Substitutions in a minibinder against RimM

The target is the ribosome maturation factor RimM from Bacteroidota: MQDKLYLGQLNNYNLSGEFVLNFEKNIFHELKEKGLIYIEIDNRLVPFFLLSVKRKSRTAAIVKFDDIITPKRLEKLADCKVYIIDSEEEIIQHDNNDDFDINSLIGFSLFDIEKGEIGKVKEINIYSYNVILIVFKGRREILVPYADEIIQEIDFDKKTILANLPEGLLDLYL

We start from this minibinder: SPFTDEELLRIVAEYVSGEMSKEDFKDVRGEMSKEDRRQAILYLWGYLLGDEEIIEAIERVLRRQ

Backbone model:
Amino acid sequence: MQDKLYLGQLNNYNLSGEFVLNFEKNIFHELKEKGLIYIEIDNRLVPFFLLSVKRKSRTAAIVKFDDIITPKRLEKLADCKVYIIDSEEEIIQHDNNDDFDINSLIGFSLFDIEKGEIGKVKEINIYSYNVILIVFKGRREILVPYADEIIQEIDFDKKTILANLPEGLLDLYL
Amino acid sequence: SPFTDEELLRIVAEYVSGEMSKEDFKDVRGEMSKEDRRQAILYLWGYLLGDEEIIEAIERVLRRQ
């Protein structure tokens, strides 16, 4: 019997073929490392190679498949259950790097959805598996995790980042 | 650095548990070096974002009180 691990469920897709994968466990590292998932279609597990995996939140990722997916197939894939199979780990080893260079965000202006402009990204550091944006407004340093719960949008044309910071957080930086 | 990582973790634990007020947290923060402030905020972010290692560490600190 194959050991399969339930990851979660596909949701919300766009016309470029990106899906939201909602998972119940914090398994983003395994998802990114494997590059291959199985989607349950008509009671069969169908393998799909991942073209890209982006963290949306602690329990959600945005995935794009390497396969050519028609609009009709996009509809069929919505709400499907997703699995990994342990025995496939070593076979699917693809050296897929990040979907963009995180350091390209240096110089971007960060805004909060409620409080407006927070500052500019000056540094980016990694602490305990978390990417942290070091944002400055004058001499005030504000640490903002690059996490889907926080980062809402990134506009590479305008060089802006929209974030949803917890209430009262900025008060701790006074 | 006038604070150890364990001391910083304890300060954050007392803050998130409600044992330390926001005002007291600001006062202690005023005594921290830049590096200590960064580490304390990283513990706080880890807790708020559900980092399992940080949550468990905070819970261990609170249980031993």
């Amino acid at each position: 019997m194959q050991d399969k691990l339930y990851l979660g469920q596909l949701n919300n897709y766009n016309l470029s073929g990106e899906f939201v994968l909602n998972f119940e466990k914090n398994i983003f590292h395994e998802l990114k490392e494997k590059g291959l998932i199985y989607i349950e279609i008509d009671n069969r597990l169908v393998p799909f190679f991942l073209l890209s995996v982006k963290r949306k939140s602690r329990t959600a990722a945005i995935v794009k498949f390497d396969d050519i997916i028609t609009p009709k197939r996009l509809e069929k894939l919505a709400d499907c259950k997703v699995y990994i199979i342990d025995s496939e780990e070593e076979i699917i080893q693809h050296d897929n790097n990040d979907d963009f260079d995180i350091n390209s965000l240096i110089g971007f202006s960060l805004f909060d959805i409620e409080k407006g402009e927070i500052g500019k990204v000056k540094e980016i550091n990694i602490y305990s598996y978390n990417v942290i944006l070091i944002v400055f407004k004058g001499r005030r340093e504000i640490l903002v995790p690059y996490a889907d719960e926080i980062i809402q949008e990134i506009d590479f044309d305008k060089k802006t980042i929209l974030a949803n910071l917890p209430e009262g957080l900025l008060d701790l930086y006074l | 650095s006038p604070f150890t990582d364990e001391e910083l973790l304890r300060i954050v634990a007392e803050y998130v548990s409600g044992e330390m007020s926001k005002e007291d947290f600001k006062d202690v923060r005023g005594e921290m070096s830049k590096e200590d402030r960064r580490q304390a905020i990283l513990y706080l972010w880890g807790y708020l974002l559900g980092d399992e290692e940080i949550i468990e560490a905070i819970e261990r600190v609170l249980r031993r009180q």

Every structure and binding outcome here is a computed prediction, with no experiment behind it.

Mutant 1. If the binder undergoes F25N, its complex with the target is predicted to form less readily. The substitution trades an aromatic ring in helix 2 for a small polar amide. Neither version can be placed reliably on RimM, so contacts cannot tell us why, and the starting design remains the incumbent.

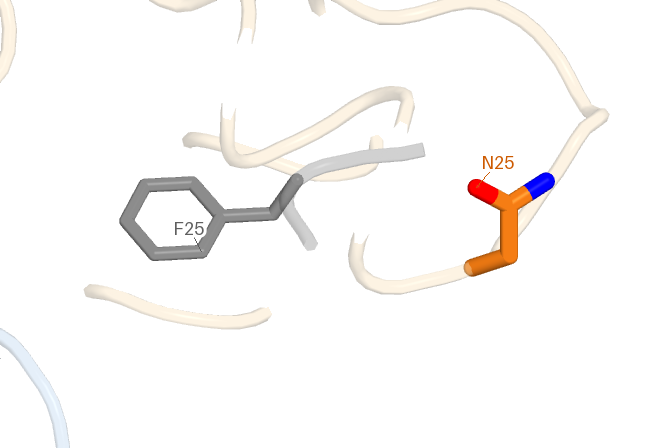
F25N with the old binder overlaid on the new pose and no target residue near enough to draw; close-ups show old side chains in gray, new ones in orange and target residues in blue. These views use one predicted model apiece and draw its polar contacts as dashes; only those that persist from model to model count as bonds in the text.

Mutant 2. Relative to the incumbent, L49Y is predicted to bind worse. Here a leucine in the binder's helix 3 becomes a larger ring tipped with a hydroxyl. The binding position is still uncertain, and we keep Leu49.

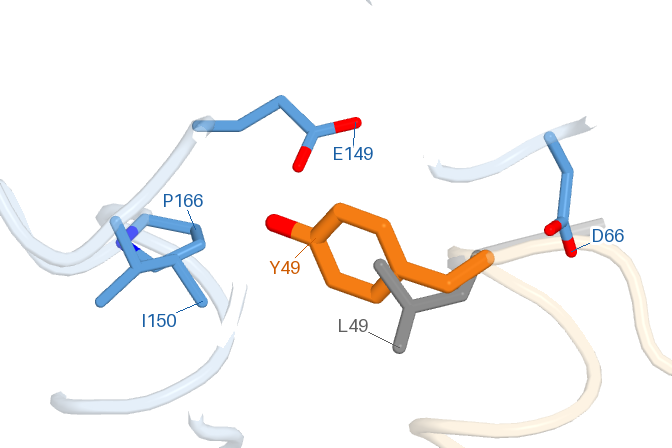
L49Y with target Asp66, Glu149, Ile150 and Pro166, the old binder overlaid on the new pose.

Mutant 3. The model says L49V weakens the interface with the target. Valine is still hydrophobic, but shorter and less comfortable in a helix. That might matter, though we have no dependable contacts to check it against. Leucine stays.

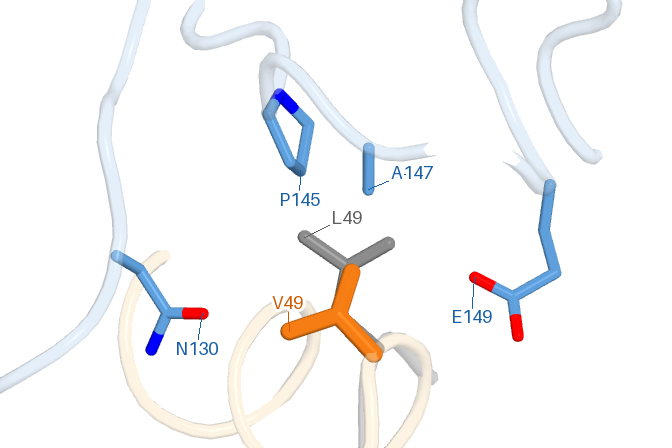
L49V with target Asn130, Pro145, Ala147 and Glu149, the old binder overlaid on the new pose.

Mutant 4. The binder bearing R29N and L49F is expected to engage the target less tightly than the incumbent does. Helix 2 loses a positive charge while helix 3 gains a ring. With the complex still ill-defined, we cannot separate their effects, and we take neither.

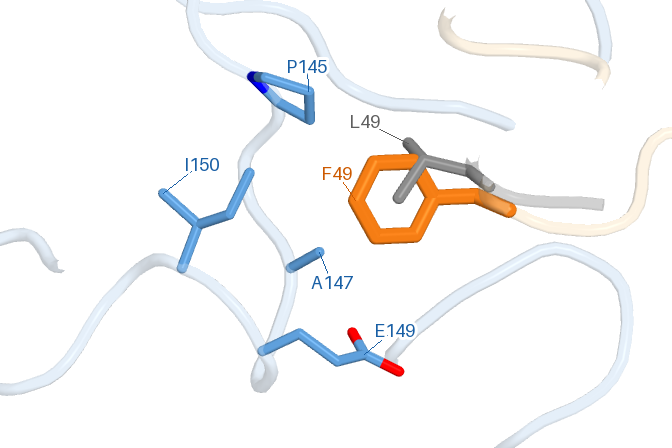
L49F with target Pro145, Ala147, Glu149 and Ile150.

Mutant 5. Once R29Y, L42M and L49I are adopted, the binder is predicted to hold the target more loosely. An aromatic replaces the arginine, and two helix 3 leucines change shape while staying hydrophobic. No trustworthy binding mode emerges, so we drop all three. Notice that every mutant so far that replaces Leu49 has fared worse.

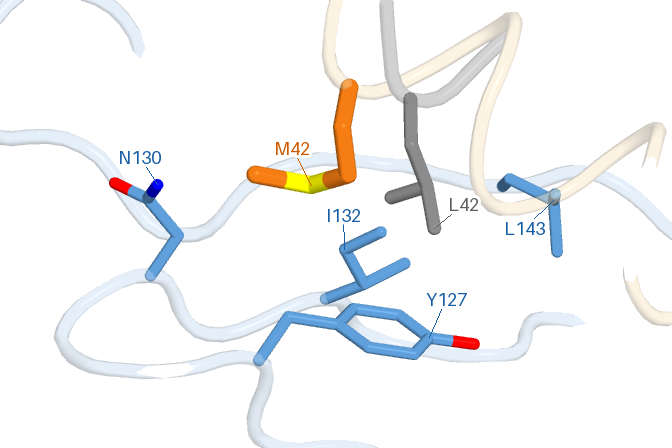
L42M with target Tyr127, Asn130, Ile132 and Leu143.

Mutant 6. If the binder undergoes K22L and L42F, the complex is expected to form less readily. This removes a charge from helix 2 and adds bulk to helix 3. The placement is too doubtful to explain the result, and the starting design stands.

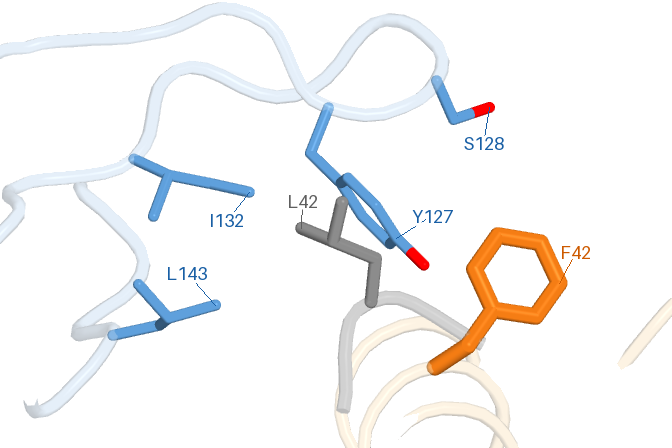
L42F with target Tyr127, Ser128, Ile132 and Leu143.

Mutant 7. Relative to the incumbent, L42A is predicted to bind better. We now have a credible complex, with the binder's Ala42 resting against target Tyr127. I infer that there is little room here, and that a methyl group lets helix 3 approach more closely. That would fit the poorer methionine and phenylalanine mutants, although both carried other substitutions. This becomes the incumbent.

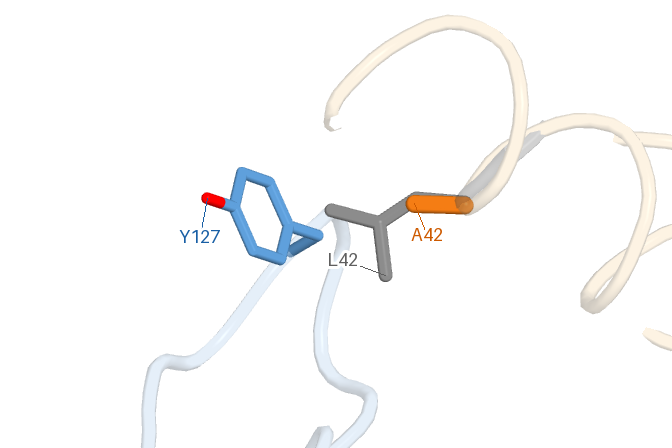
L42A with target Tyr127, the old binder overlaid on the new pose.

Mutant 8. The model says D51E leaves the interface about as strong as before. Asp51, in the binder's loop after helix 3, hydrogen-bonds to target Asn130. The longer glutamate only grazes Tyr129 and Asn130, which suggests that this bond contributes little. The incumbent is unchanged.

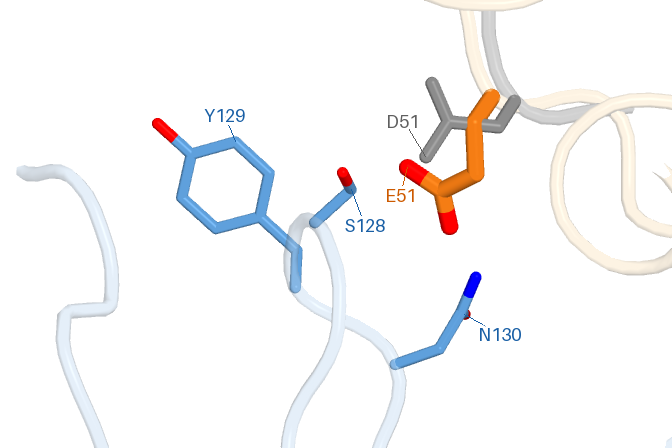
D51E with target Ser128, Tyr129 and Asn130.

Mutant 9. The binder bearing Y15H and D51L is predicted to engage the target less tightly than the incumbent does. Tyr15 in helix 1 had been leaning on target Leu172, and histidine offers a smaller, more polar ring. A leucine side chain at 51 cannot hydrogen-bond to target Asn130. The binding position becomes uncertain, either substitution could be responsible, and we keep neither.

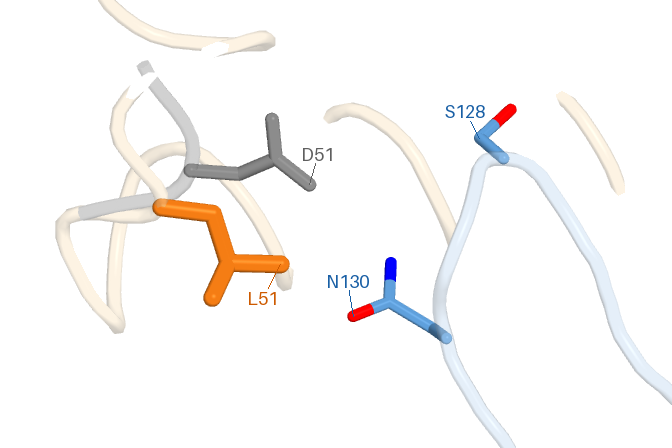
D51L with target Ser128 and Asn130.

Mutant 10. Once K22M and R38Q are adopted, the modelled binding is far looser, and the complex loses definition. Look at what is removed. The binder's Lys22 forms a salt bridge with target Asp171 and lies against Leu172. Its Arg38 pairs with target Glu123 and Glu141 while contacting Tyr127, Ile134 and Leu143. Neutral replacements cannot make those salt bridges, a likely cause, though we cannot divide the blame. Both positive charges stay.

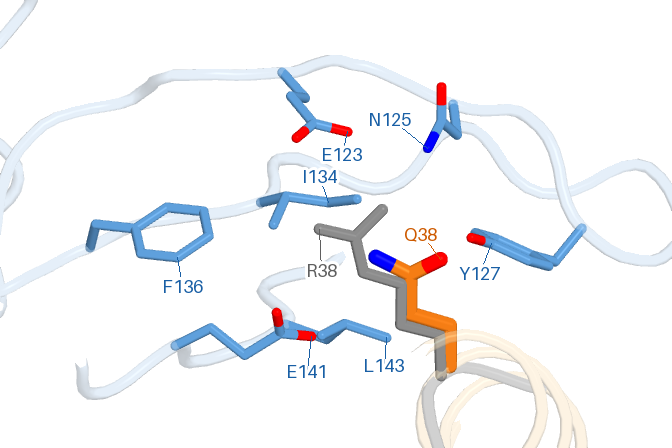
R38Q overlaid on the earlier design's pose, with target Glu123, Asn125, Tyr127, Ile134, Phe136, Glu141 and Leu143.

Mutant 11. If the binder undergoes R29L, the complex is predicted to form more readily. Arg29 in helix 2 had hydrogen-bonded to the backbone of target Leu172 and touched Tyr173. Leucine makes no lasting contact with the target, and the binder's Tyr15 loses its contact with Leu172 as well. The contacts therefore don't explain the gain. We carry Leu29 forward.

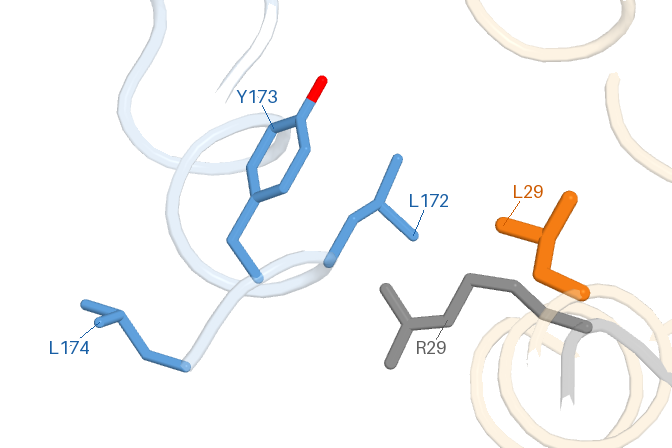
R29L with target Leu172, Tyr173 and Leu174.

Mutant 12. Relative to the incumbent, the mutant carrying Q39W and Y43D is expected to bind better. Both original helix 3 residues only skimmed the target, around Tyr127 and Ser128. Trp39 now spreads its broad ring against those two residues and against Arg55 and Arg58, while Asp43 forms a salt bridge with Arg55.

Elsewhere, the binder's Asp36 pairs with target Arg58 and its Asp5 reaches Ser57, although its Asp51 gives up the bond to Asn130. Acids and an aromatic ring plausibly suit this arginine-rich patch, and both substitutions enter the incumbent.

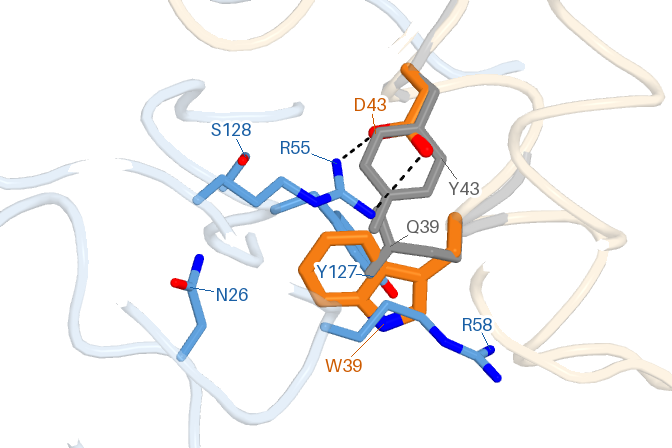
Q39W and Y43D with target Asn26, Arg55, Arg58, Tyr127 and Ser128, the old binder overlaid on the new pose.

Mutant 13. The model says D43N weakens the interface. Asparagine keeps roughly the shape of aspartate without its charge, and the salt bridge with target Arg55 gives way to a glancing contact with Ser128. The binder also loses its links from Asp5 to Ser57, from Asp36 to Arg58, and from Lys22 to the Gly168 backbone. This argues that the negative charge itself matters, so Asp43 stays.

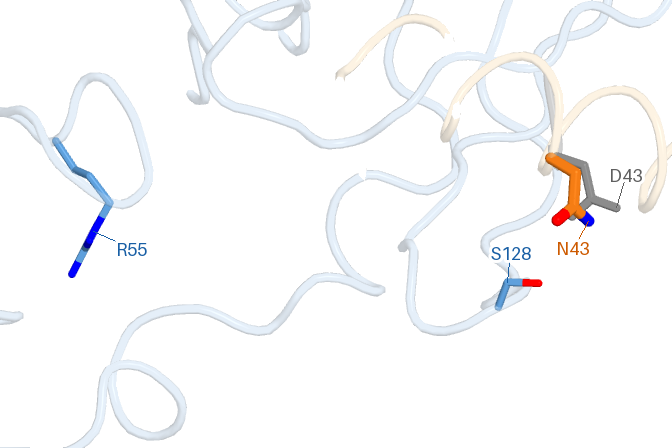
D43N with target Arg55 and Ser128.

Mutant 14. The binder bearing K34R and L44Q is expected to engage the target more tightly than the incumbent does. In helix 3, Arg34 brushes target Glu141 just as the lysine did. Leu44 had sat against target Leu169, whereas glutamine only skirts Leu169 and Leu172. The binder's distant Asp5 gains a hydrogen bond to target Thr59, but the local contacts offer no clear explanation. We keep the pair without crediting either one.

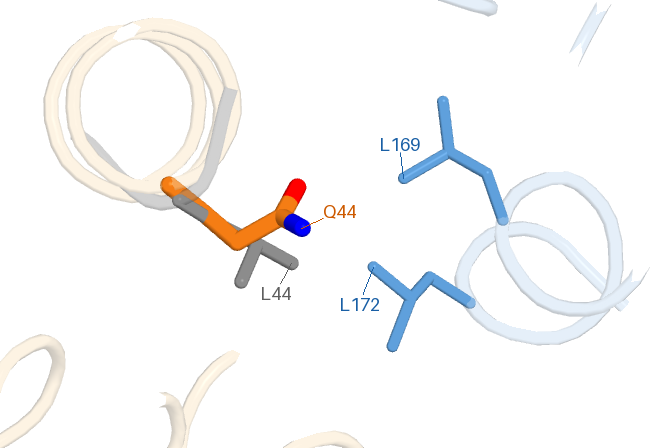
L44Q with target Leu169 and Leu172.

Mutant 15. Once K26T is adopted, the binder is predicted to bind far more loosely, and its position becomes unreliable. Lys26 reaches from helix 2 to hydrogen-bond with the backbone of target Asp171 and lie along Leu172. Threonine is presumably too short for either job, and its branching is less suited to a helix. We retain the lysine.

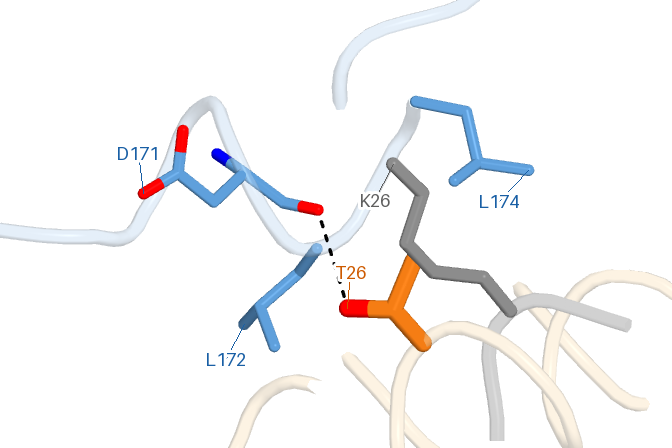
K26T with target Asp171, Leu172 and Leu174.

Mutant 16. If the binder undergoes R38W, the complex is expected to form far less readily, with no well-defined arrangement. This time position 38 changes alone. Tryptophan has plenty of surface to offer target Tyr127 and Leu143, but cannot replace the salt bridges to Glu123 and Glu141. Together with the earlier glutamine mutant, this suggests that the site wants a long, positively charged side chain. Arg38 stays.

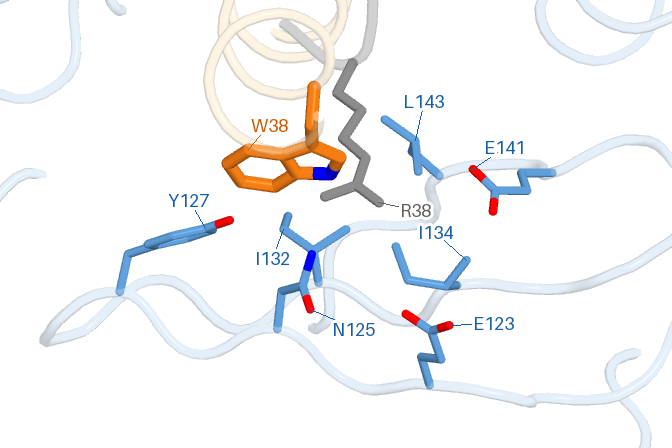
R38W with target Glu123, Asn125, Tyr127, Ile132, Ile134, Glu141 and Leu143.

Mutant 17. Relative to the incumbent, R37M is predicted to bind far worse. Arg37 in helix 3 also forms a salt bridge with target Glu141. Methionine keeps much of the length but none of the charge, and the binder can no longer be placed with confidence. This acidic patch seems to need both neighboring arginines, so we keep Arg37.

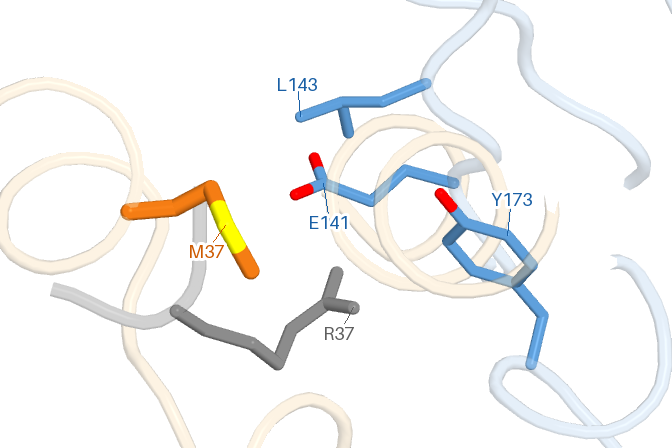
R37M overlaid on the earlier design's pose, with target Glu141, Leu143 and Tyr173.

Mutant 18. The model says G46A with D51N leaves the interface about as strong as it was. Ala46 in helix 3 lightly touches target Ser128 and Asn130, where glycine only grazed Asn130. Asn51 settles against target Tyr129, which aspartate only brushed. The binder's Glu35 and Arg38 also gain hydrogen bonds to target Tyr127. These added contacts bring no clear benefit, and the incumbent stands.

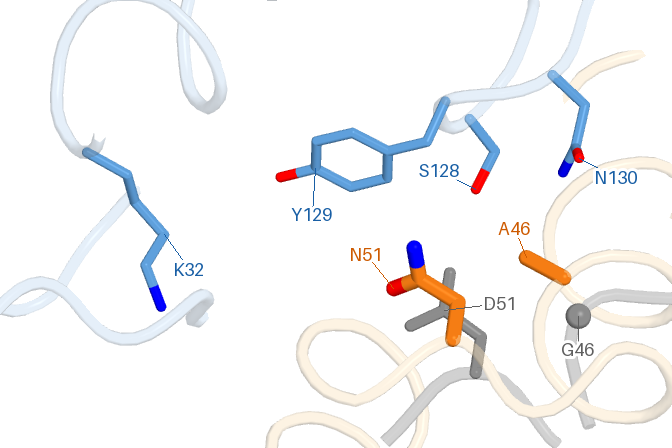
D51N and G46A with target Lys32, Ser128, Tyr129 and Asn130.

Mutant 19. The binder bearing I41M, G46A and D51N is predicted to engage the target more tightly than the incumbent does. Ala46 and Asn51 make the same contacts as in the previous mutant, so the comparison points to I41M, at least in their company. Ile41 in helix 3 contacted target Leu143 and Tyr173, while methionine contacts Leu172 and Tyr173. Its longer, flexible chain may fit this hydrophobic surface better. The binder's Tyr15 also returns to Leu172, and its Glu35 again bonds to Tyr127. We keep all three.

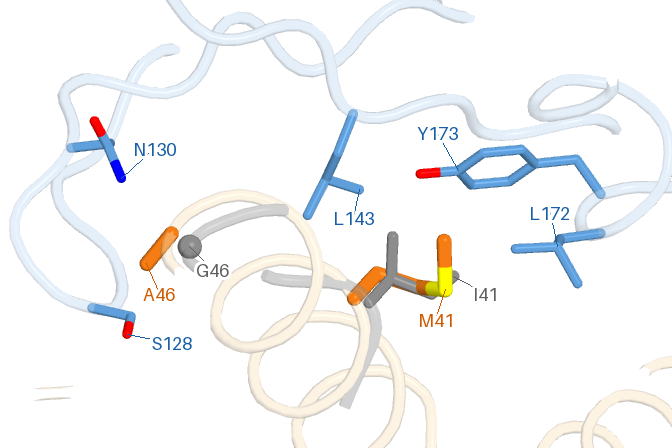
I41M and G46A with target Ser128, Asn130, Leu143, Leu172 and Tyr173.

That mutant is the best design overall, with a confidently modelled interface and far better predicted binding than the start. It carries R29L, K34R, Q39W, I41M, L42A, Y43D, L44Q, G46A and D51N.

Its sequence is: SPFTDEELLRIVAEYVSGEMSKEDFKDVLGEMSREDRRWAMADQWAYLLGNEEIIEAIERVLRRQ

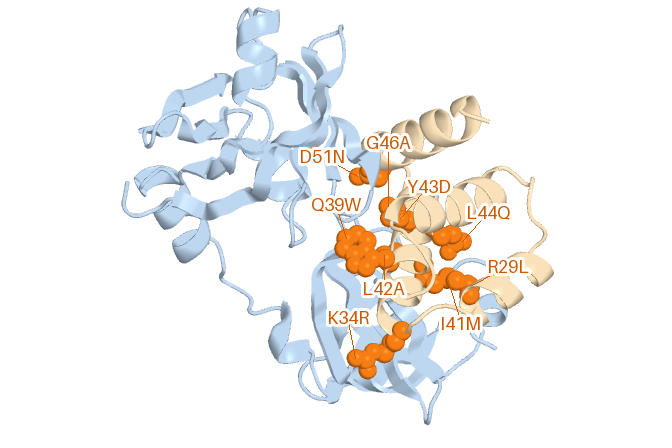
The whole final complex, with the target in pale blue, the binder in pale orange and side chains that differ from the start as orange spheres.

So what does RimM want from a binder? The predictions favor matching charges at separate patches, with helix 3 doing much of the work. The binder needs Arg37 and Arg38 for the acidic patch formed by target Glu123 and Glu141. For the target's basic stretch from Lys54 to Arg58, the models favor a negative charge at binder position 43, supported by Asp5, Glu6 and Asp36. From helix 2, Lys26 bonds to the backbone of target Asp171 and Lys22 pairs with its side chain, although Lys22 was never changed alone.

Around those charges, the predictions favor hydrophobic side chains of the right size. Beside target Tyr127, that means a small Ala42 and a broad Trp39, the latter tested only alongside Asp43. The binder's Tyr15, Phe25 and Met41 gather on target Leu172. Its Leu49 and the untested Trp45 cover the surface around target Pro145 and Ile150. Position 51 seems to tolerate several polar residues.

The predictions argue against removing the charge at binder positions 37, 38 or 43, and against shortening Lys26. More tentatively, they disfavor a bulky side chain at 42 and the replacement of Phe25 or Leu49.